# Side-chain requirements of a minibinder against Helicobacter DinB

The target, damage-inducible protein DinB from Helicobacter, is modelled with this sequence: MKETLLLQAQYNQLANENMFATFKKCSKEELYKDCGLYFGSVMQTAEHILCEDIELVLGRFSAFASKPLEGVEEILQTLNLEEGKLQSAIYEGMHRLKSAFYEDMGAFEALRAKVDSKIIELIESIEDFKSIETFAFPGVEFKKSRGFFILALLNHATHHRGQIAAALDIRKIENDFNGMFG

The starting design is a 70-residue minibinder: LKEEARKNLQRFIAWKGLKDVDEALEYVIENSQVVLSEESKKKARKVSNSLSLEDKFVYVAGLATFLLGF

Computed backbone of the complex, before any changes:
């Protein structure tokens, strides 16, 4: 299971690099244009992916590591999110990312890259992917393996990058987010 | 924050041909990626019914993130 999840996390890292290479060729107007996506624009969708990776992967699933990961707390403090407010934390996180990095795409990309490296470190540090963990959301609780939670968020990122790529294709903006073969 | 959650969820509501946020909750808990027990569905309804309209949109939008993979 570890080997498969590492391949997917390495793909996630490469795909994010390619996505930001495309974004750097676009104006802010193009990136934030409401193109009918759930979050409106391609950039708001990218903000959502990063916020959820920071909040869930680093904020919650980092506890699956066999030892504490370096630099996770610093990344979490970038969003300055309140514990126990998961629903609003997701939208608060997106707002904070926009507020902090709207004028600095390079800093936003650097944060995405740091998070991607940390996700790989997390997966490398997990010894037991079959251990059952409880995830709680107000009114909803479910139990899944550590491997399920990691896979679900890697798939979540791939799902949204597919939406971003499709939205760019419809607008005839050249992009190449590549599949796992590169 | 609450305005963005409402806007995004209203887009989903319109896209799915749903009536309102209460029907959106039903859609989310019935079409979840993980199969929810009837007890979990009942708890989700109770939580939603205890909230103001604006907080209800935030709650249901959050559930959609985890249960539909948004």
């Amino acid at each position: 299971m570890k080997e498969t999840l590492l391949l997917q996390a390495q793909y996630n890292q490469l795909a994010n690099e390619n996505m930001f290479a495309t974004f750097k060729k676009c104006s802010k107007e193009e990136l934030y244009k409401d193109c009918g996506l759930y979050f409106g624009s391609v950039m708001q969708t990218a903000e959502h992916i990063l916020c959820e990776d920071i909040e869930l992967v680093l904020g919650r699933f980092s506890a699956f590591a066999s030892k504490p990961l370096e630099g996770v707390e610093e990344i979490l403090q970038t969003l300055n999110l309140e514990e126990g407010k998961l629903q609003s934390a997701i939208y608060e996180g997106m707002h904070r990312l926009k507020s902090a990095f709207y004028e600095d795409m390079g800093a936003f990309e650097a944060l995405r890259a740091k998070v991607d490296s940390k996700i790989i470190e997390l997966i490398e540090s997990i010894e037991d992917f079959k251990s059952i963990e409880t995830f709680a959301f107000p009114g909803v609780e479910f139990k899944k393996s550590r491997g399920f939670f990691i896979l679900a968020l890697l798939n979540h990122a791939t799902h949204h990058r597919g939406q971003i790529a499709a939205a760019l294709d419809i607008r005839k903006i050249e992009n190449d987010f590549n599949g796992m073969f590169g | 924050l609450k305005e963005e959650a409402r806007k995004n969820l209203q887009r989903f509501i319109a896209w799915k041909g749903l009536k309102d946020v209460d029907e959106a909750l039903e859609y989310v808990i019935e079409n979840s990626q993980v199969v929810l027990s009837e007890e979990s569905k009942k708890k989700a309804r109770k939580v939603s019914n205890s909230l103001s309209l604006e907080d209800k949109f935030v709650y249901v939008a959050g559930l959609a993130t985890f249960l539909l993979g948004f």

The site on DinB combines a loop bearing L37, Y38 and F39, a largely hydrophobic stretch of strands and turn from F135 to K144, and helices that present H48, L56, Y91 and H156. In the starting design, binder helix 1 meets the loop, helix 4 lies against the strands, and the C-terminal backbone reaches the histidines.

All structures and outcomes here are computed predictions, and none comes from an experiment. Each candidate is built on the best design so far, called the reference, and is ranked against it.

## 1. V47->Q

Binder V47, in helix 3, only grazes target P138 and G139. Predicted binding by the V47->Q variant trails that of the reference, so valine stays. The candidate cannot be placed on the target with confidence. A longer, polar side chain may be hard to accommodate so near the target's turn.

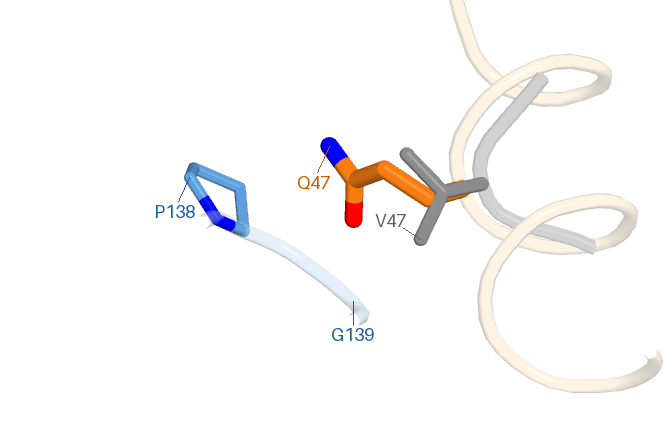
V47->Q beside target P138 and G139, with the old side chain gray, the new one orange and target residues blue. The close-ups each come from a single predicted structure, whose polar contacts are dashed; the text follows the consensus of the predictions, so the two can differ.

## 2. E4->W and A61->V

Binder E4, in helix 1, rests against target Y91, while binder A61, in helix 4, makes marginal contact with target Y38 and Y91. In this binder, E4->W together with A61->V reduces predicted binding, and neither is kept. No reliable pose emerges. Both substitutions add bulk near target Y91, so crowding is plausible, but their effects cannot be separated here.

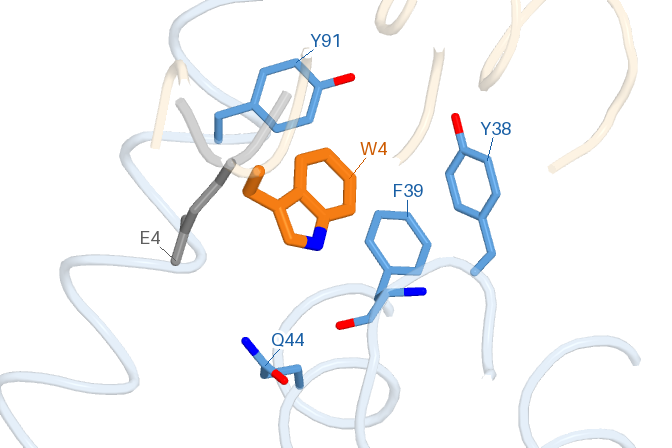
E4->W with target Y38, F39, Q44 and Y91.

## 3. V35->E and F70->Q

Binder V35 lies in a loop and has no persistent target contact. The binder's terminal F70 packs against target Y38 and hydrogen-bonds through its backbone to target H48 and H156. With V35->E and F70->Q, the candidate is predicted to be a stronger binder of DinB, and it becomes the reference.

Binder E35 likewise finds no steady partner. Binder Q70 keeps the contact with target Y38, its backbone now bonding to target H48 and H160, and binder W15 comes to rest on target L37. Polar side chains may suit these loop positions better than hydrophobic ones, although neither substitution can be credited alone.

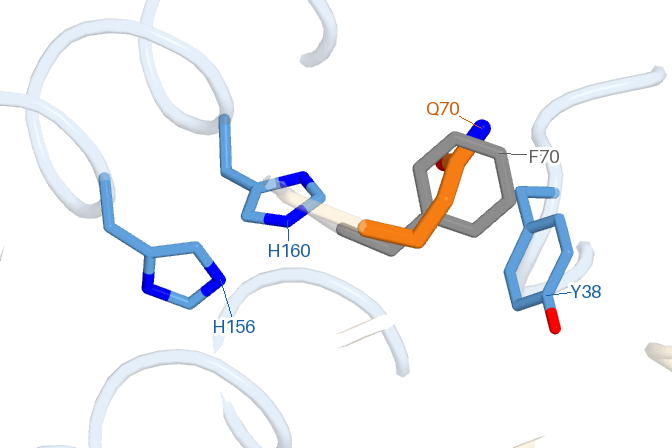
F70->Q with target Y38, H156 and H160.

## 4. F66->E

Binder F66, in helix 4, lies against target F135 and F137. Judged against the reference, F66->E confers essentially no change in predicted binding and is not adopted.

The glutamate still touches both rings but sits near the like charges of target E52 and E55. Binder L67 also loses its contact with target F142, and binder Q70 its backbone bond to target H160. These changes look unfavorable, so the contacts do not explain the tolerance.

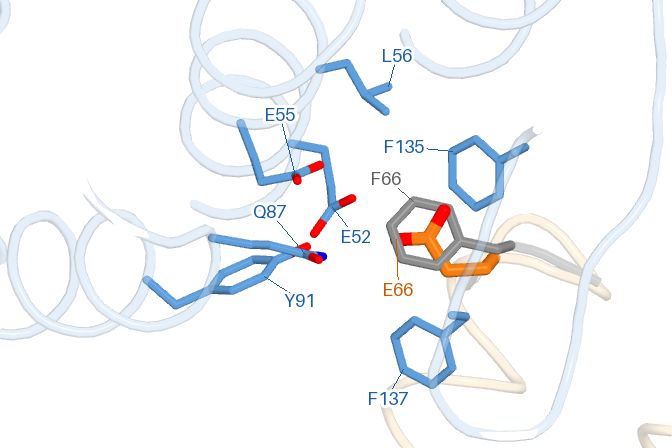
F66->E among target residues including E52, E55, F135 and F137.

## 5. L1->V and F12->Y

The binder's N-terminal L1 touches target Y91 and H95, and its F12, in helix 1, touches target Y38. Computed binding by the variant with L1->V and F12->Y resembles that of the reference, which stays in place.

Binder V1 contacts target E92 and H95, and binder Y12 remains on target Y38, although binder Q70 loses its hold on that ring. Both substitutions are conservative, which probably allows similar packing.

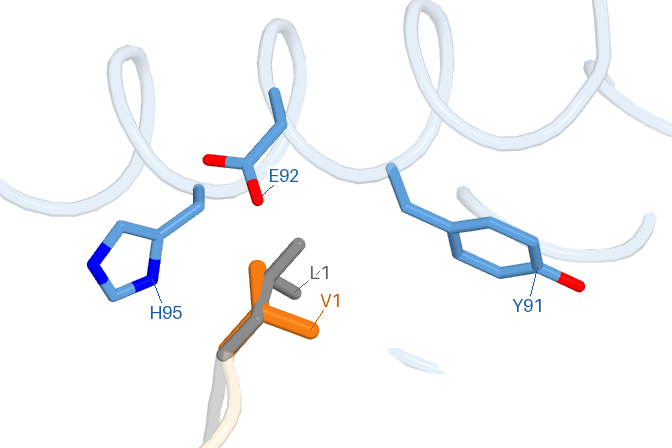
L1->V with target Y91, E92 and H95.

## 6. K43->G

Binder K43, in helix 3, packs against G139 in the target's turn. In this binder, K43->G boosts predicted binding and is carried forward.

The glycine scarcely reaches target G139, but binder S40, about one helical turn away, now packs against target V140 and hydrogen-bonds to the backbone of target E141. Removing the side chain seems to let helix 3 settle closer to the strand, a gain that may outweigh glycine's usual cost to helix stability.

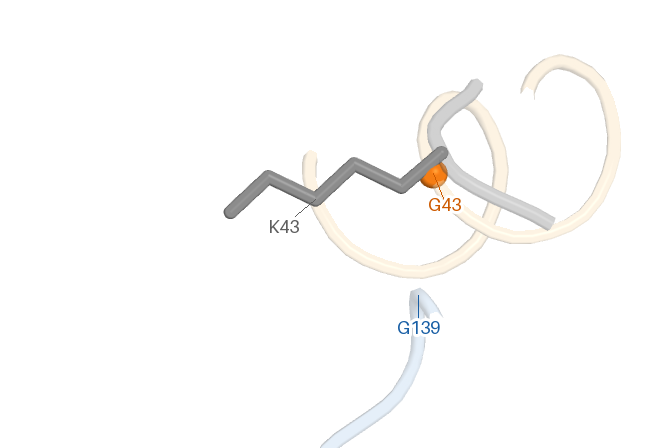
K43->G beside target G139.

## 7. F66->I

In the present reference, binder F66 contacts target L56, F135 and F137. The F66->I variant is expected to be about as effective a binder, and phenylalanine is retained. Isoleucine keeps target F135 and F137 while exchanging L56 for F142. A branched aliphatic group can apparently serve this patch, which agrees with the glutamate result in suggesting that the ring is dispensable.

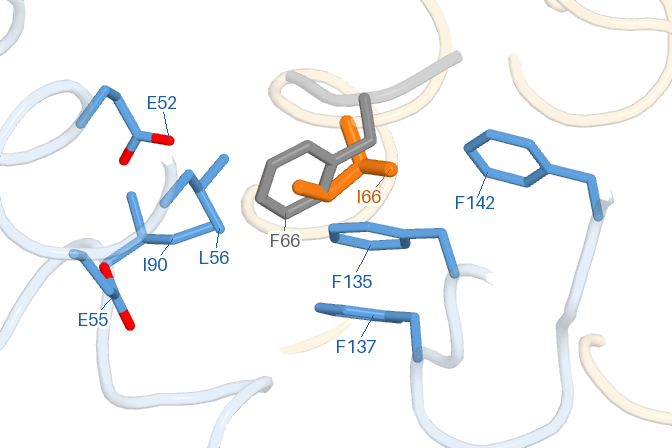
F66->I among target residues including L56, F135, F137 and F142.

## 8. Q70->E

Binder Q70 touches target Y38, and its backbone hydrogen-bonds to target H48, H156 and H160. Judged against the reference, Q70->E confers no appreciable change in modelled binding, so glutamine remains. Glutamate reproduces all these contacts. The two side chains are similar in shape and the hydrogen bonds come from the main chain, which probably explains why the added charge matters little.

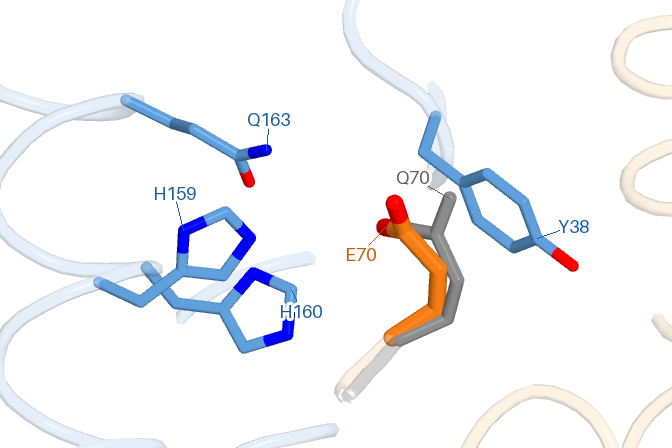
Q70->E with target Y38, H159, H160 and Q163.

## 9. S40->N

Binder S40, in helix 3, sits against target V140 and bonds to the backbone of target E141. Predicted binding by the S40->N variant is close to that of the reference, and serine is kept.

Asparagine preserves both interactions, though binder V34 loses contact with target K144 and F148. Either small polar residue appears able to engage the strand's backbone.

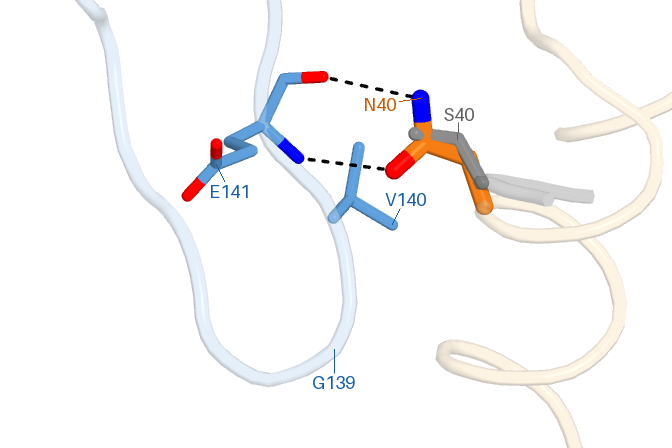
S40->N with target G139, V140 and E141.

## 10. F12->W and V34->W

Binder F12 rests on target Y38, and the binder's loop residue V34 on target F142, K144 and F148. In this binder, combining F12->W with V34->W reduces computed binding, and the pair is set aside.

Each tryptophan keeps its predecessor's partners, and binder F66 gains target L86. However, binder N8 separates from target F39, and binder W15 from target L37 and Y38. The extra bulk may lever helix 1 away from the target loop, but which substitution is responsible is unresolved.

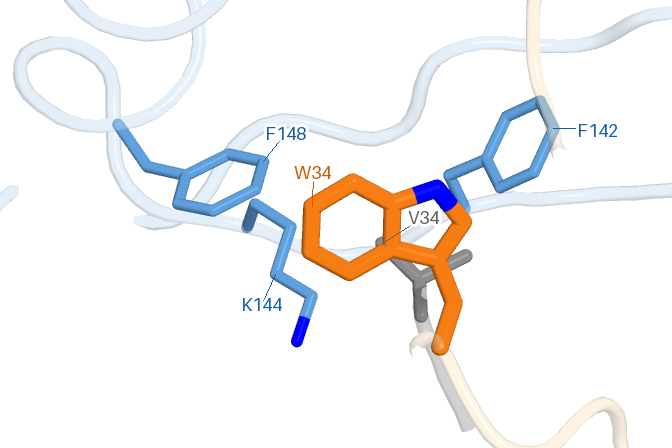
V34->W with target F142, K144 and F148.

## 11. L63->F

Binder L63, in helix 4, packs against target F137 and V140. As a variant of the reference, L63->F is predicted to be a weaker binder, so leucine stays. Phenylalanine touches the same residues, and the contacts alone do not account for the decline. Its larger, rigid ring may fit this space less well.

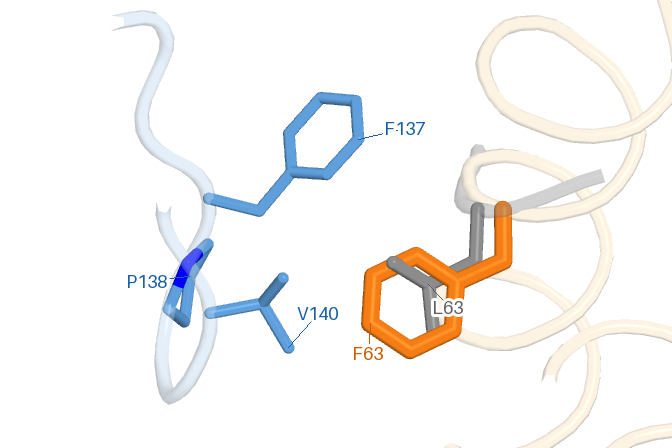
L63->F with target F137, P138 and V140.

## 12. E4->W

In the current reference, binder E4 forms a salt bridge from helix 1 to target K98. Judged against that design, E4->W alone confers diminished predicted binding and is not retained.

Tryptophan lies against target Y91, M94 and H95, but the ion pair is gone. The new packing apparently fails to compensate for the loss of a charged, readily solvated side chain. This substitution may therefore have contributed to the decline of candidate 2, while the effect of A61->V remains unknown.

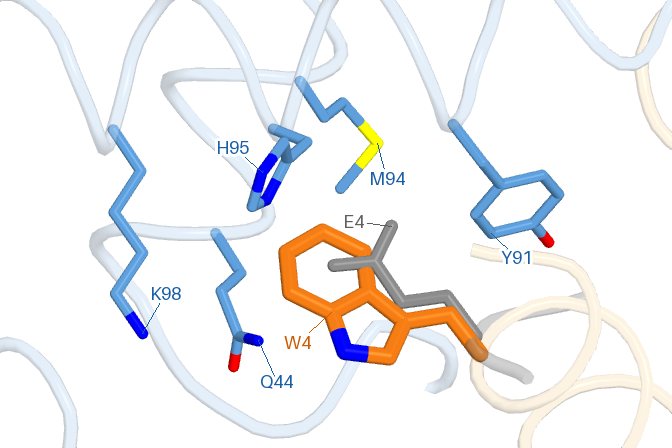
E4->W among target residues including Y91, M94, H95 and K98.

## 13. G43->L

Binder G43 makes only glancing contact with target G139. Predicted binding by the G43->L variant falls far behind that of the reference, and glycine is kept.

Leucine packs against target G139, and binder S40 loses both its contact with target V140 and its hydrogen bond to target E141. A new backbone bond from binder L1 to target H95 and packing of binder R11 against target Y38 do not compensate. With either lysine or leucine at position 43 the S40 interactions are absent, suggesting that a large side chain props helix 3 away from the strand. Branched leucine may be less able than lysine to bend aside.

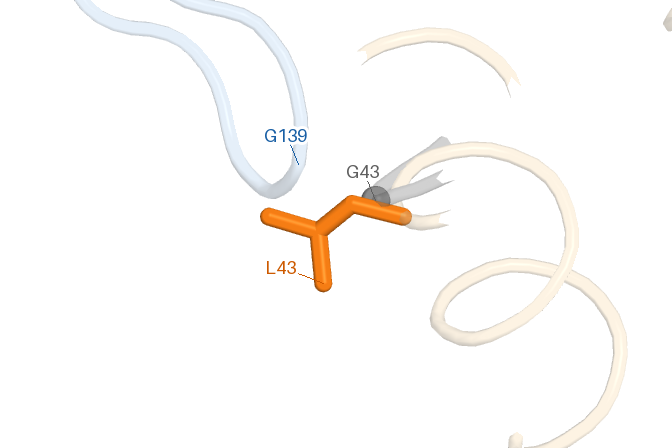
G43->L beside target G139.

## 14. A61->R

Binder A61, in helix 4, just brushes target Y38. In this binder, A61->R boosts modelled binding, and the candidate becomes the reference.

Arginine packs against target Y38 and F39, and binder N8 gains a hydrogen bond to the backbone of target Y38. A long side chain with a flat, cationic end is well suited to aromatic rings, and it probably spans a gap that alanine leaves open.

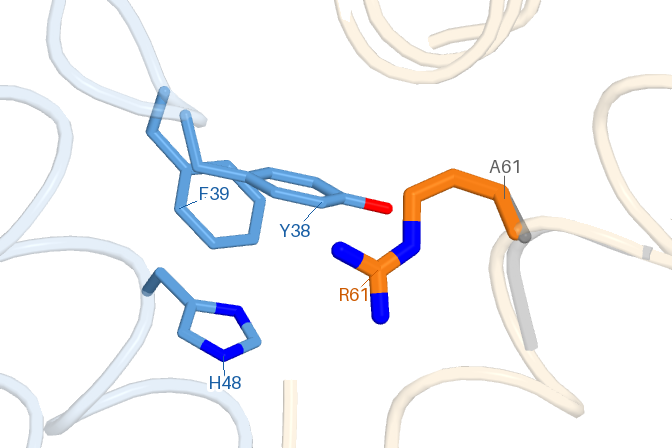
A61->R with target Y38, F39 and H48.

## 15. V34->G and A44->E

Binder V34 contacts target F142, K144 and F148, while binder A44, in helix 3, lightly touches target G139 and V140. With V34->G and A44->E, the candidate is predicted to be a far weaker binder, and the reference stands.

Its placement is too uncertain for new contacts to be assigned. Glycine would remove hydrophobic packing and loosen the loop, and glutamate would add bulk and charge where helix 3 approaches the target. Either or both could be responsible.

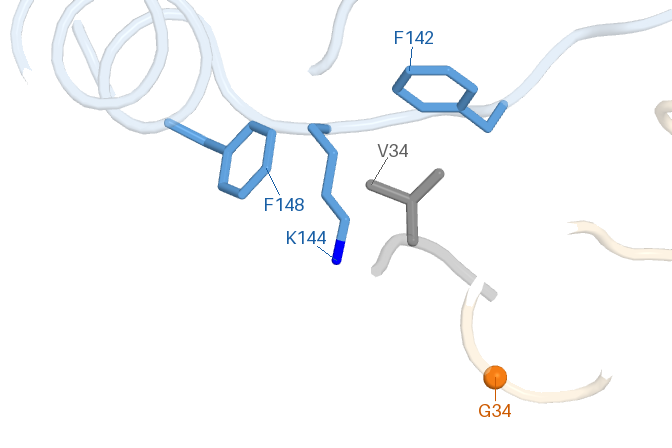
V34->G, laid onto the pose of the reference, with target F142, K144 and F148.

## The best design and what the predictions favor

Candidate 14 is the best design overall and carries V35->E, K43->G, A61->R and F70->Q. It ranks far above the starting design, and its interface is predicted with confidence.

Its sequence is: LKEEARKNLQRFIAWKGLKDVDEALEYVIENSQVELSEESKKGARKVSNSLSLEDKFVYVRGLATFLLGQ

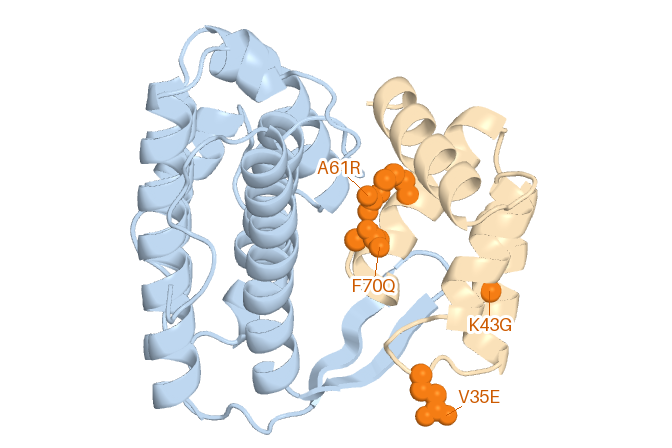
The final complex, with the target pale blue, the binder pale orange and side chains that differ from the start as orange spheres.

At the target loop around L37, Y38 and F39, the predictions favor aromatic packing from binder F12 and W15, a long arginine at 61, and hydrogen bonds from binder N8 and R11 to the target backbone. Salt bridges from binder R11 to target D34 and from binder E4 to target K98 complete the hold of helix 1.

Along the target strands, the modelled interface rests on hydrophobic side chains at binder positions 34, 47, 59, 63 and 67, with leucine preferred to phenylalanine at 63. Close approach appears especially valuable here, through glycine at binder position 43 and a small hydrogen-bonding residue, serine or asparagine, at 40. Binder position 66 is permissive, and position 70, which engages the target histidines through its backbone, accepts glutamine or glutamate.

The predictions disfavor a large side chain at binder position 43, particularly leucine, as well as glutamine at 47 and tryptophan at 4. They also argue against paired tryptophans at 12 and 34, and strongly against glycine at 34 combined with glutamate at 44. Added bulk seems to be rewarded where it reaches unused target surface, and penalized where it displaces neighboring contacts.